Engineer: What surface does this nanobody cover on prophage pi2 protein 07 from Sporolactobacillus? Here are the sequences, each numbered sequentially.

Target: MENVQIILNEKFLQAEVQKLIRAEMVWWHMDDLRAKTGKSQNWLKDNILYQPRFRKELETFTHFPESQGDKWCFIADKMEQFLKLHFRDIFVQEECKVRRLG

Starting binder: QVQLQESGGGLVQAGGSLRLSCAVSGSTISDFYFGWYRQAPGKQREFVASITDDGKTFYRDSVKGRFTISRDNAKNTVYLQMNSLKPEDTAVYYCNAVRYPPGSALTYPDYWGQGTQVTVSS

Computed backbone of the complex, before any changes:
């Protein structure tokens, strides 16, 4: 019988543990959104959170801070679904959204 | 049939001010959200400011405290007051509008103006 020894380094284990923790969270804060996207807070604000085209949808699952000390809060699975749905819209500059006629 | 037309751009010295206007034709604006965007030569278009239908405002960090977005629904117009202008603010500025009919959470196709040139000399 051949024994297979799997050697896991500490960085790999920490990354997998963080994935599992975030998969179980009901709410995310800004740091969780940054970790999930690899983007800075300012990038997320400028390209997603402050964009008029996303605002009405974001309001259904996002708490926008209203005062100093108030924190961003997102319903985790809704934000994940939003990011997957709108991936191309987030990175495409708006210049060619007119639907082609037939 | 909704159309946006920007105006108020021009050449200004650093430290100066300009007020951009975005006039909307073809509809009243009470159920619209607006944004200002800018594009400098060789760069991607970037967010500057936005305003909701009920007047909440959001700004790119680099303009916060210097720029003010506002709306006048009676005049069908949105404004960007730009103070303490810097050469890095030089760009074509675009008005953007998104309509959200009452009770709708879905985004509709957005509208864009043709842009107005702002040039800030040192």
């Amino acid at each position: 019988m051949e024994n297979v020894q799997i050697i896991l380094n500490e960085k790999f284990l920490q990354a997998e543990v963080q994935k599992l923790i975030r998969a179980e969270m009901v709410w995310w804060h800004m740091d969780d959104l940054r970790a999930k996207t690899g983007k800075s807070q300012n990038w997320l604000k400028d390209n997603i959170l402050y964009q008029p085209r996303f605002r009405k949808e974001l309001e259904t699952f996002t708490h926008f801070p209203e005062s100093q000390g108030d924190k961003w809060c997102f319903i985790a699975d809704k934000m994940e679904q939003f990011l997957k749905l709108h991936f191309r819209d987030i990175f495409v500059q708006e210049e060619c959204k007119v639907r082609r006629l037939g | 049939q909704v159309q946006l037309q920007e105006s108020g751009g021009g050449l200004v010295q650093a430290g100066g001010s300009l007020r951009l206007s975005c006039a909307v034709s073809g509809s009243t604006i009470s159920d619209f959200y607006f944004g200002w965007y800018r594009q400098a030569p060789g760069k991607q278009r970037e967010f500057v400011a936005s305003i909701t239908d009920d007047g909440k405002t959001f700004y790119r960090d680099s303009v916060k405290g210097r720029f003010t977005i506002s709306r006048d629904n009676a005049k069908n117009t949105v404004y960007l007051q730009m103070n303490s202008l810097k050469p890095e603010d030089t760009a074509v500025y675009y008005c953007n509008a998104v309509r959200y009919p009452p009770g709708s959470a879905l985004t509709y196709p957005d509208y864009w103006g043709q842009g107005t040139q702002v040039t800030v000399s040192s």

Analyst: A mostly helical patch around the target's Tyr50, Pro52, Arg53, Arg55 and Lys56, met by both CDR and framework residues. All structures and outcomes here are computed, not measured.

Engineer: The first trial is G35F, in CDR1. Better, worse or a tie?

Analyst: Far worse, as predicted. Gly35 only grazes the target's Pro52, and with phenylalanine no reliable binding pose emerges. There is probably no room for a ring.

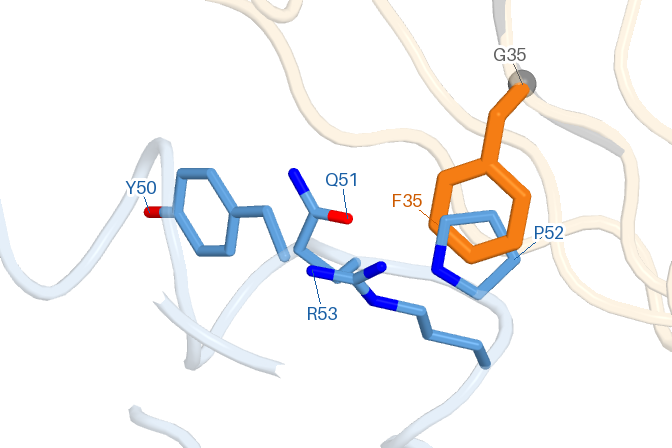
G35F overlaid on the starting pose near target Pro52, with the old residue gray, the new one orange and target residues blue. In every panel, a dashed line is a polar contact in that particular model; a bond that most other predictions lack is treated as absent in the text.

Engineer: Does N96Y/D110P, in CDR3, give a stronger binder, a weaker one or no change?

Analyst: A much weaker predicted binder, without a dependable pose. Asn96 brushes target Pro52, while Asp110 has no steady contact. Tyrosine might crowd the interface, or proline might distort the loop.

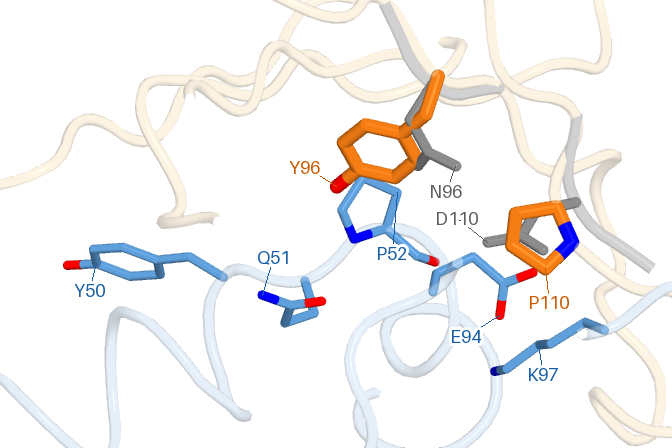
N96Y/D110P overlaid on the starting pose, near target Pro52, Glu94 and Lys97.

Engineer: Hypothetically, would Y33W/Y59T, in CDR1 and CDR2, help or hurt?

Analyst: It is predicted to hurt badly. Tyr33 rests against target Arg55 and Tyr59 skims target Tyr50, but the variant has no convincing pose. Either the larger ring at 33 or the lost ring at 59 could be responsible.

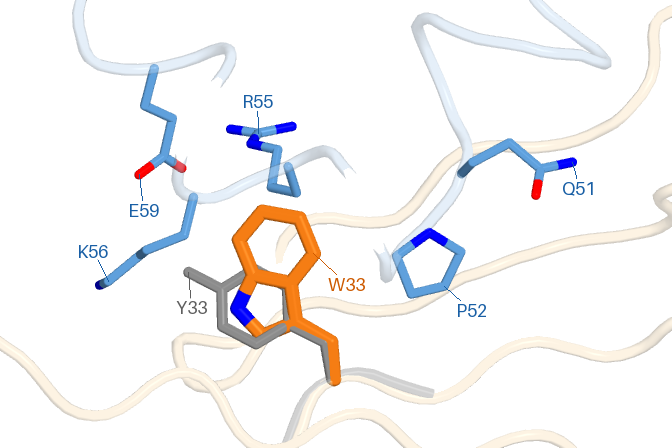
Y33W overlaid on the starting pose, near target Pro52 and Arg55.

Engineer: With T52Q, in CDR2, is binding tightened or loosened?

Analyst: Greatly loosened, by the look of the model. The binder's Thr52 sits against target Arg55, and glutamine leaves the pose uncertain. A short side chain seems to fit better there.

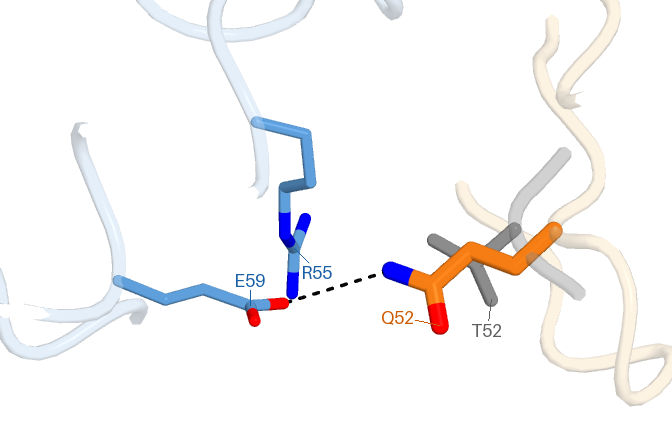
T52Q with target Arg55 and Glu59.

Engineer: How does binding shift, if at all, with N96R in CDR3?

Analyst: Predicted binding shifts sharply downward. Asparagine's light touch on target Pro52 gives way to no trustworthy pose. Both tyrosine and arginine are bulkier, suggesting limited space, though only arginine is tried alone.

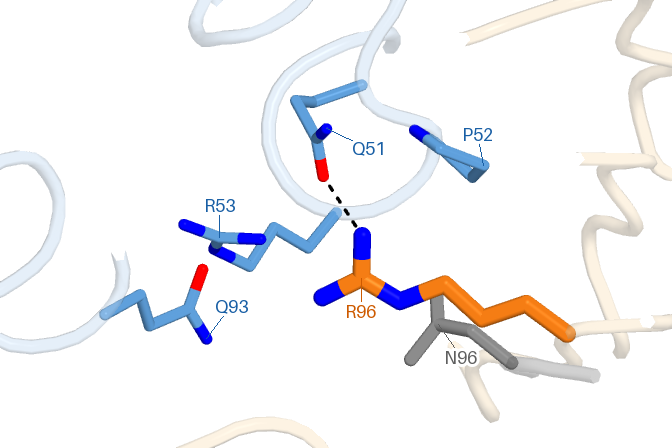
N96R with target Gln51, Pro52 and Arg53.

Engineer: Should F58Y, in CDR2, be avoided?

Analyst: No, it boosts predicted binding and becomes the template. The ring still packs against the target's Tyr50, Arg55 and Phe64, and now hydrogen-bonds to Arg55. The added hydroxyl plausibly explains the gain, even though the binder's Arg60 loses its packing on target Asp46.

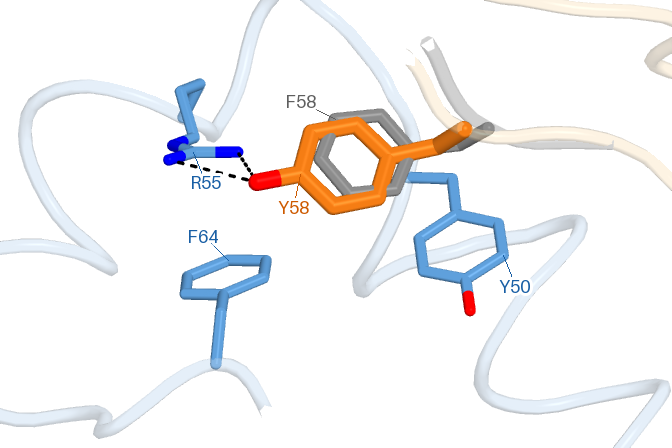
F58Y with target Tyr50, Arg55 and Phe64.

Engineer: How would you tag P109D/D110E, in CDR3?

Analyst: Better in the prediction, so both mutations join F58Y in the template. Position 109 has no steady contact before or after, and 110 trades a graze of target Gln93 for one of Arg53. Elsewhere, the binder's Ala105, Leu106 and Tyr108 gain packing on target Lys56, Glu57 and Arg53, respectively. The loop may settle more closely, but neither mutation can be credited alone.

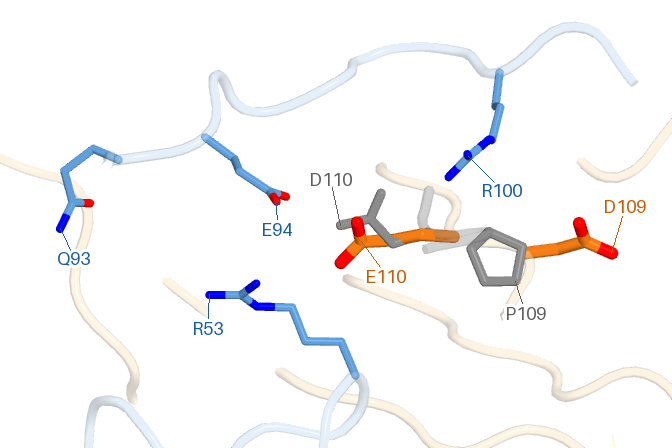
P109D/D110E with target Arg53, Gln93, Glu94 and Arg100.

Engineer: Where does Y33M/D109T, in CDR1 and CDR3, fall: stronger, weaker or unchanged?

Analyst: No real predicted change, so the template stays. Tyr33 packs on target Pro52 and Arg55, whereas methionine packs on Arg55 and Lys56. Position 109 remains without steady contact. The binder's Ala105 gains a backbone hydrogen bond to target Glu57, while its Asp61 loses packing on target Asn42. An aromatic ring seems optional at 33.

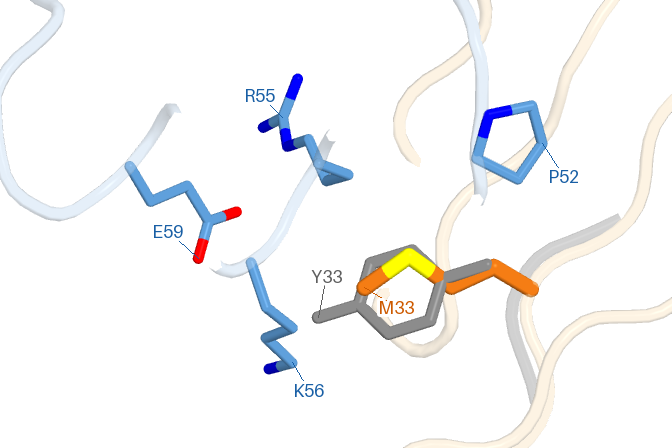
Y33M with target Pro52, Arg55 and Lys56.

Engineer: Would A105T, in CDR3, make binding worse or better?

Analyst: Neither, in the model. Threonine lies against target Lys56 as alanine does, apparently adding nothing useful. The binder's Asp61 again loses its packing on target Asn42.

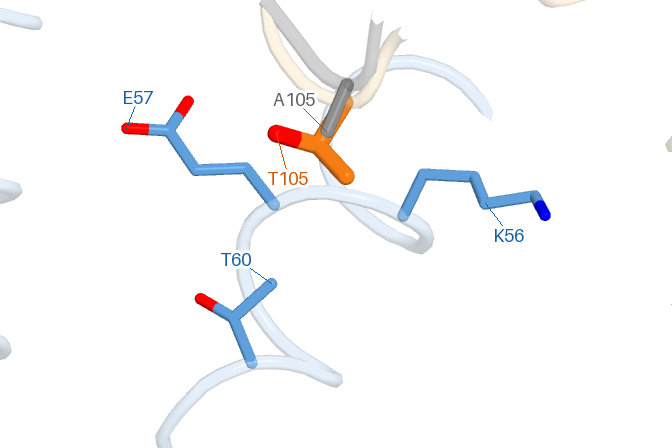
A105T with target Lys56, Glu57 and Thr60.

Engineer: Does A105V/D109Y, also in CDR3, tighten or loosen binding?

Analyst: Seemingly neither, as computed. Valine keeps the target Lys56 contact and adds a backbone hydrogen bond to Glu57, while Tyr109 finds no steady partner. The pose shifts: the binder's Tyr33 gains target Lys56, but its Asp61 and Trp112 lose packing on target Asn42 and Cys96. These changes may cancel out.

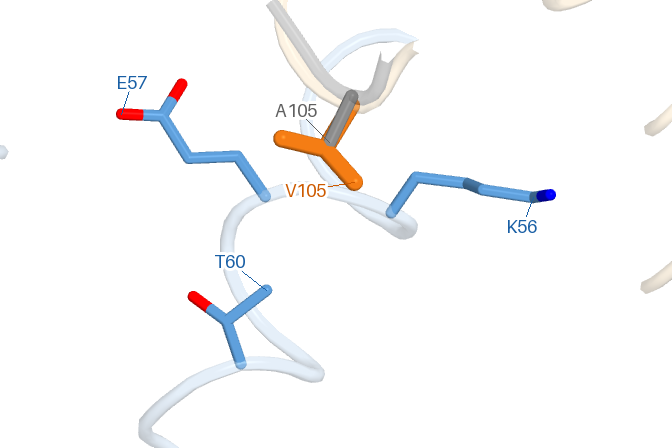
A105V with target Lys56, Glu57 and Thr60.

Engineer: Which way does binding move with V98K/Y111I, in CDR3?

Analyst: Far downward in the prediction, with no credible pose. Val98 nestles against target Pro52 and Arg53, while Tyr111 has no steady contact. A long, positive lysine beside that arginine is the likelier cause, though it isn't isolated.

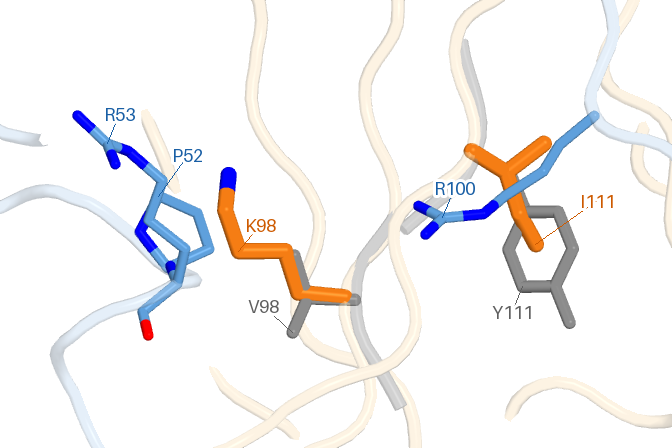
V98K/Y111I overlaid on the template's pose, near target Pro52, Arg53 and Arg100.

Engineer: Is T28S, in CDR1, one to avoid?

Analyst: Not necessarily; it's predicted to be neutral. Neither residue holds a contact with the target. A backbone hydrogen bond appears between the binder's Arg45 and target Gln93, without evident benefit.

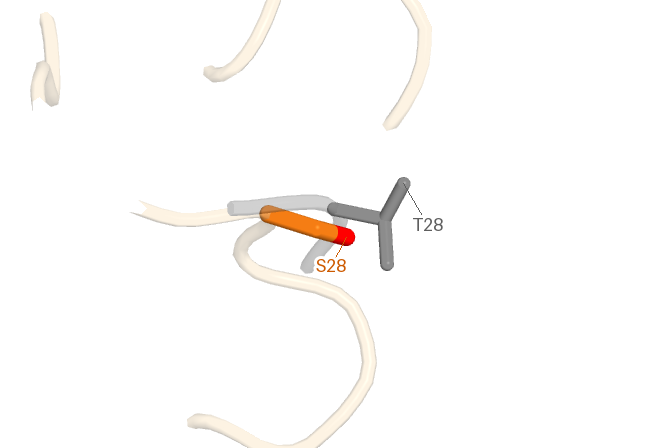
T28S, with no target residue close enough to draw.

Engineer: Is D54K, in CDR2, better, worse or a tie?

Analyst: A predicted tie. Neither side chain steadily touches the target, which may be why reversing the charge is tolerated. The binder's Trp112 loses packing on target Cys96 at no apparent cost.

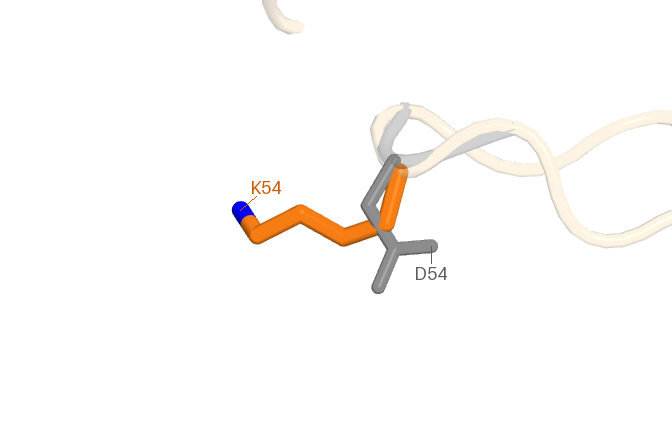
D54K, with no target residue in drawing range.

Engineer: Stronger, weaker or unchanged for S104N, in CDR3?

Analyst: Essentially unchanged in modelled strength. Serine just brushes target Lys56 and asparagine makes no lasting contact, so that touch seems dispensable.

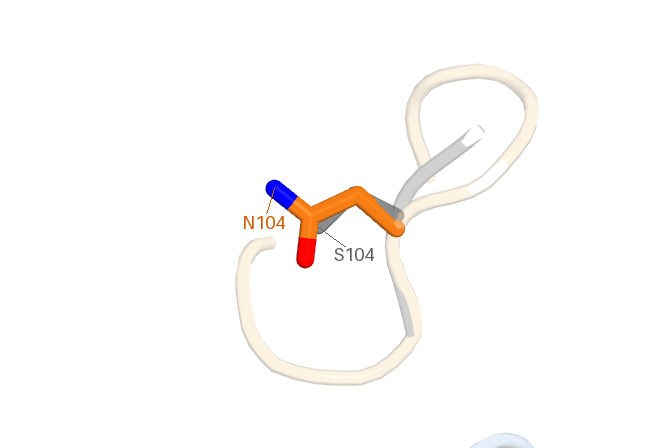
S104N, with no target residue near enough to show.

Engineer: Suppose we make Y58R/Y111K, in CDR2 and CDR3. Worse or better?

Analyst: Worse, by prediction. Arg58 keeps target Tyr50 and Phe64 and hydrogen-bonds to the Pro65 backbone, but replaces tyrosine's packing and hydrogen bond with a like charge near target Arg55. The pose shifts, with the binder's Lys111 reaching target Leu101 and its Asp61 hydrogen-bonding to target Asn42. Repulsion at 58 may outweigh those gains, though both mutations could contribute.

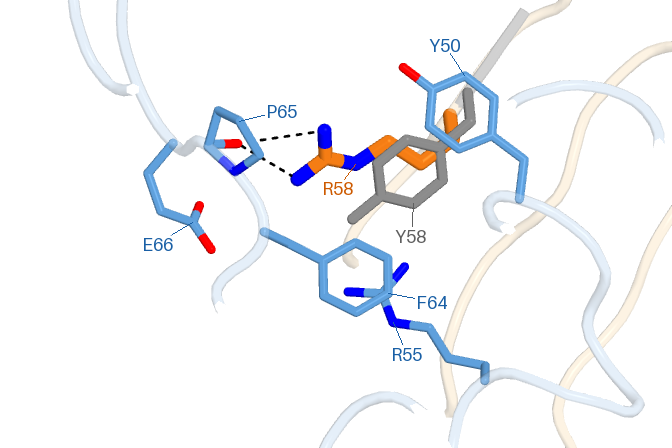
Y58R with target Tyr50, Arg55, Phe64 and Pro65.

Engineer: Is binding tighter or looser with T57A, in CDR2?

Analyst: Neither, it appears from the model. Position 57 has no steady contact either way. The binder's Glu110 gains a salt bridge to target Lys97, while its Thr52 loses packing on target Arg55, perhaps an even trade.

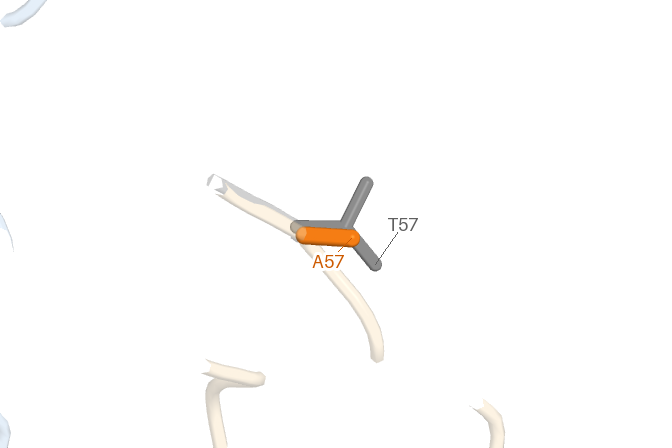
T57A, with no target residue close enough to appear.

Engineer: Can you tell me how binding shifts with Y58M/Y111R, in CDR2 and CDR3?

Analyst: The predicted shift is downward. Met58 retains only target Tyr50, giving up Phe64 and both interactions with Arg55. Arg111, like tyrosine, has no steady contact. The binder's Tyr33 and Asp61 also lose packing on target Pro52 and Asn42. Losing the ring and hydroxyl at 58 is the likely cause, although 111 changes too.

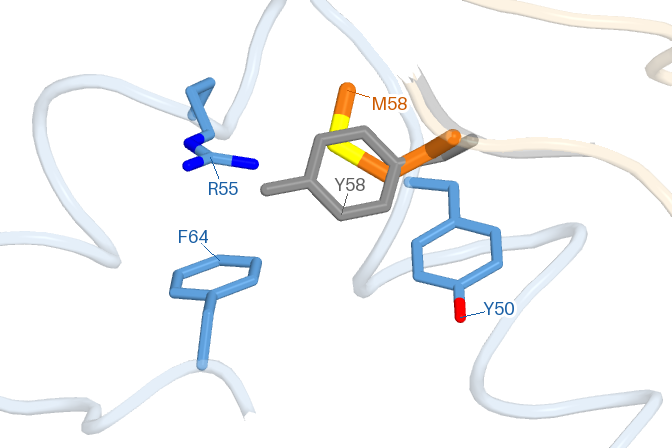
Y58M with target Tyr50, Arg55 and Phe64.

Engineer: Which design is best overall?

Analyst: The template carrying F58Y/P109D/D110E. It is predicted to bind far better than the start, with a confidently modelled interface.

Final binder: QVQLQESGGGLVQAGGSLRLSCAVSGSTISDFYFGWYRQAPGKQREFVASITDDGKTYYRDSVKGRFTISRDNAKNTVYLQMNSLKPEDTAVYYCNAVRYPPGSALTYDEYWGQGTQVTVSS

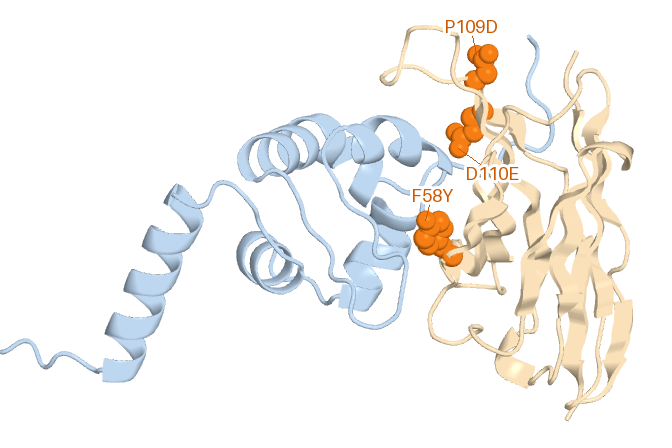
The final complex, with the target pale blue, the binder pale orange and the changed side chains as orange spheres.

Engineer: So what does this target want from a binder?

Analyst: The predictions favor tyrosine at binder position 58, packing on target Tyr50, Arg55 and Phe64 and hydrogen-bonding to Arg55. They favor compact residues around target Pro52 and Arg55: Gly35, Thr52, Asn96 and probably Val98, with tyrosine or methionine at 33.

Several untested binder residues also carry the modelled interface. Tyr100 hydrogen-bonds to the target backbone at Pro52, Arg53, Arg55 and Lys56, and Ser50 does so at Tyr50. Phe47 packs on target Asp46 and Tyr50, and Arg60 forms a salt bridge with that aspartate.

The predictions also favor CDR3 lying against target Arg53, Lys56 and Glu57, as it does after P109D/D110E. Binder positions 28, 54, 57, 104, 105 and 109 tolerate the substitutions tried. Avoid extra bulk at 35, 52 and 96, and be wary of losing Tyr58 or placing positive charge beside the target's Arg53 and Arg55.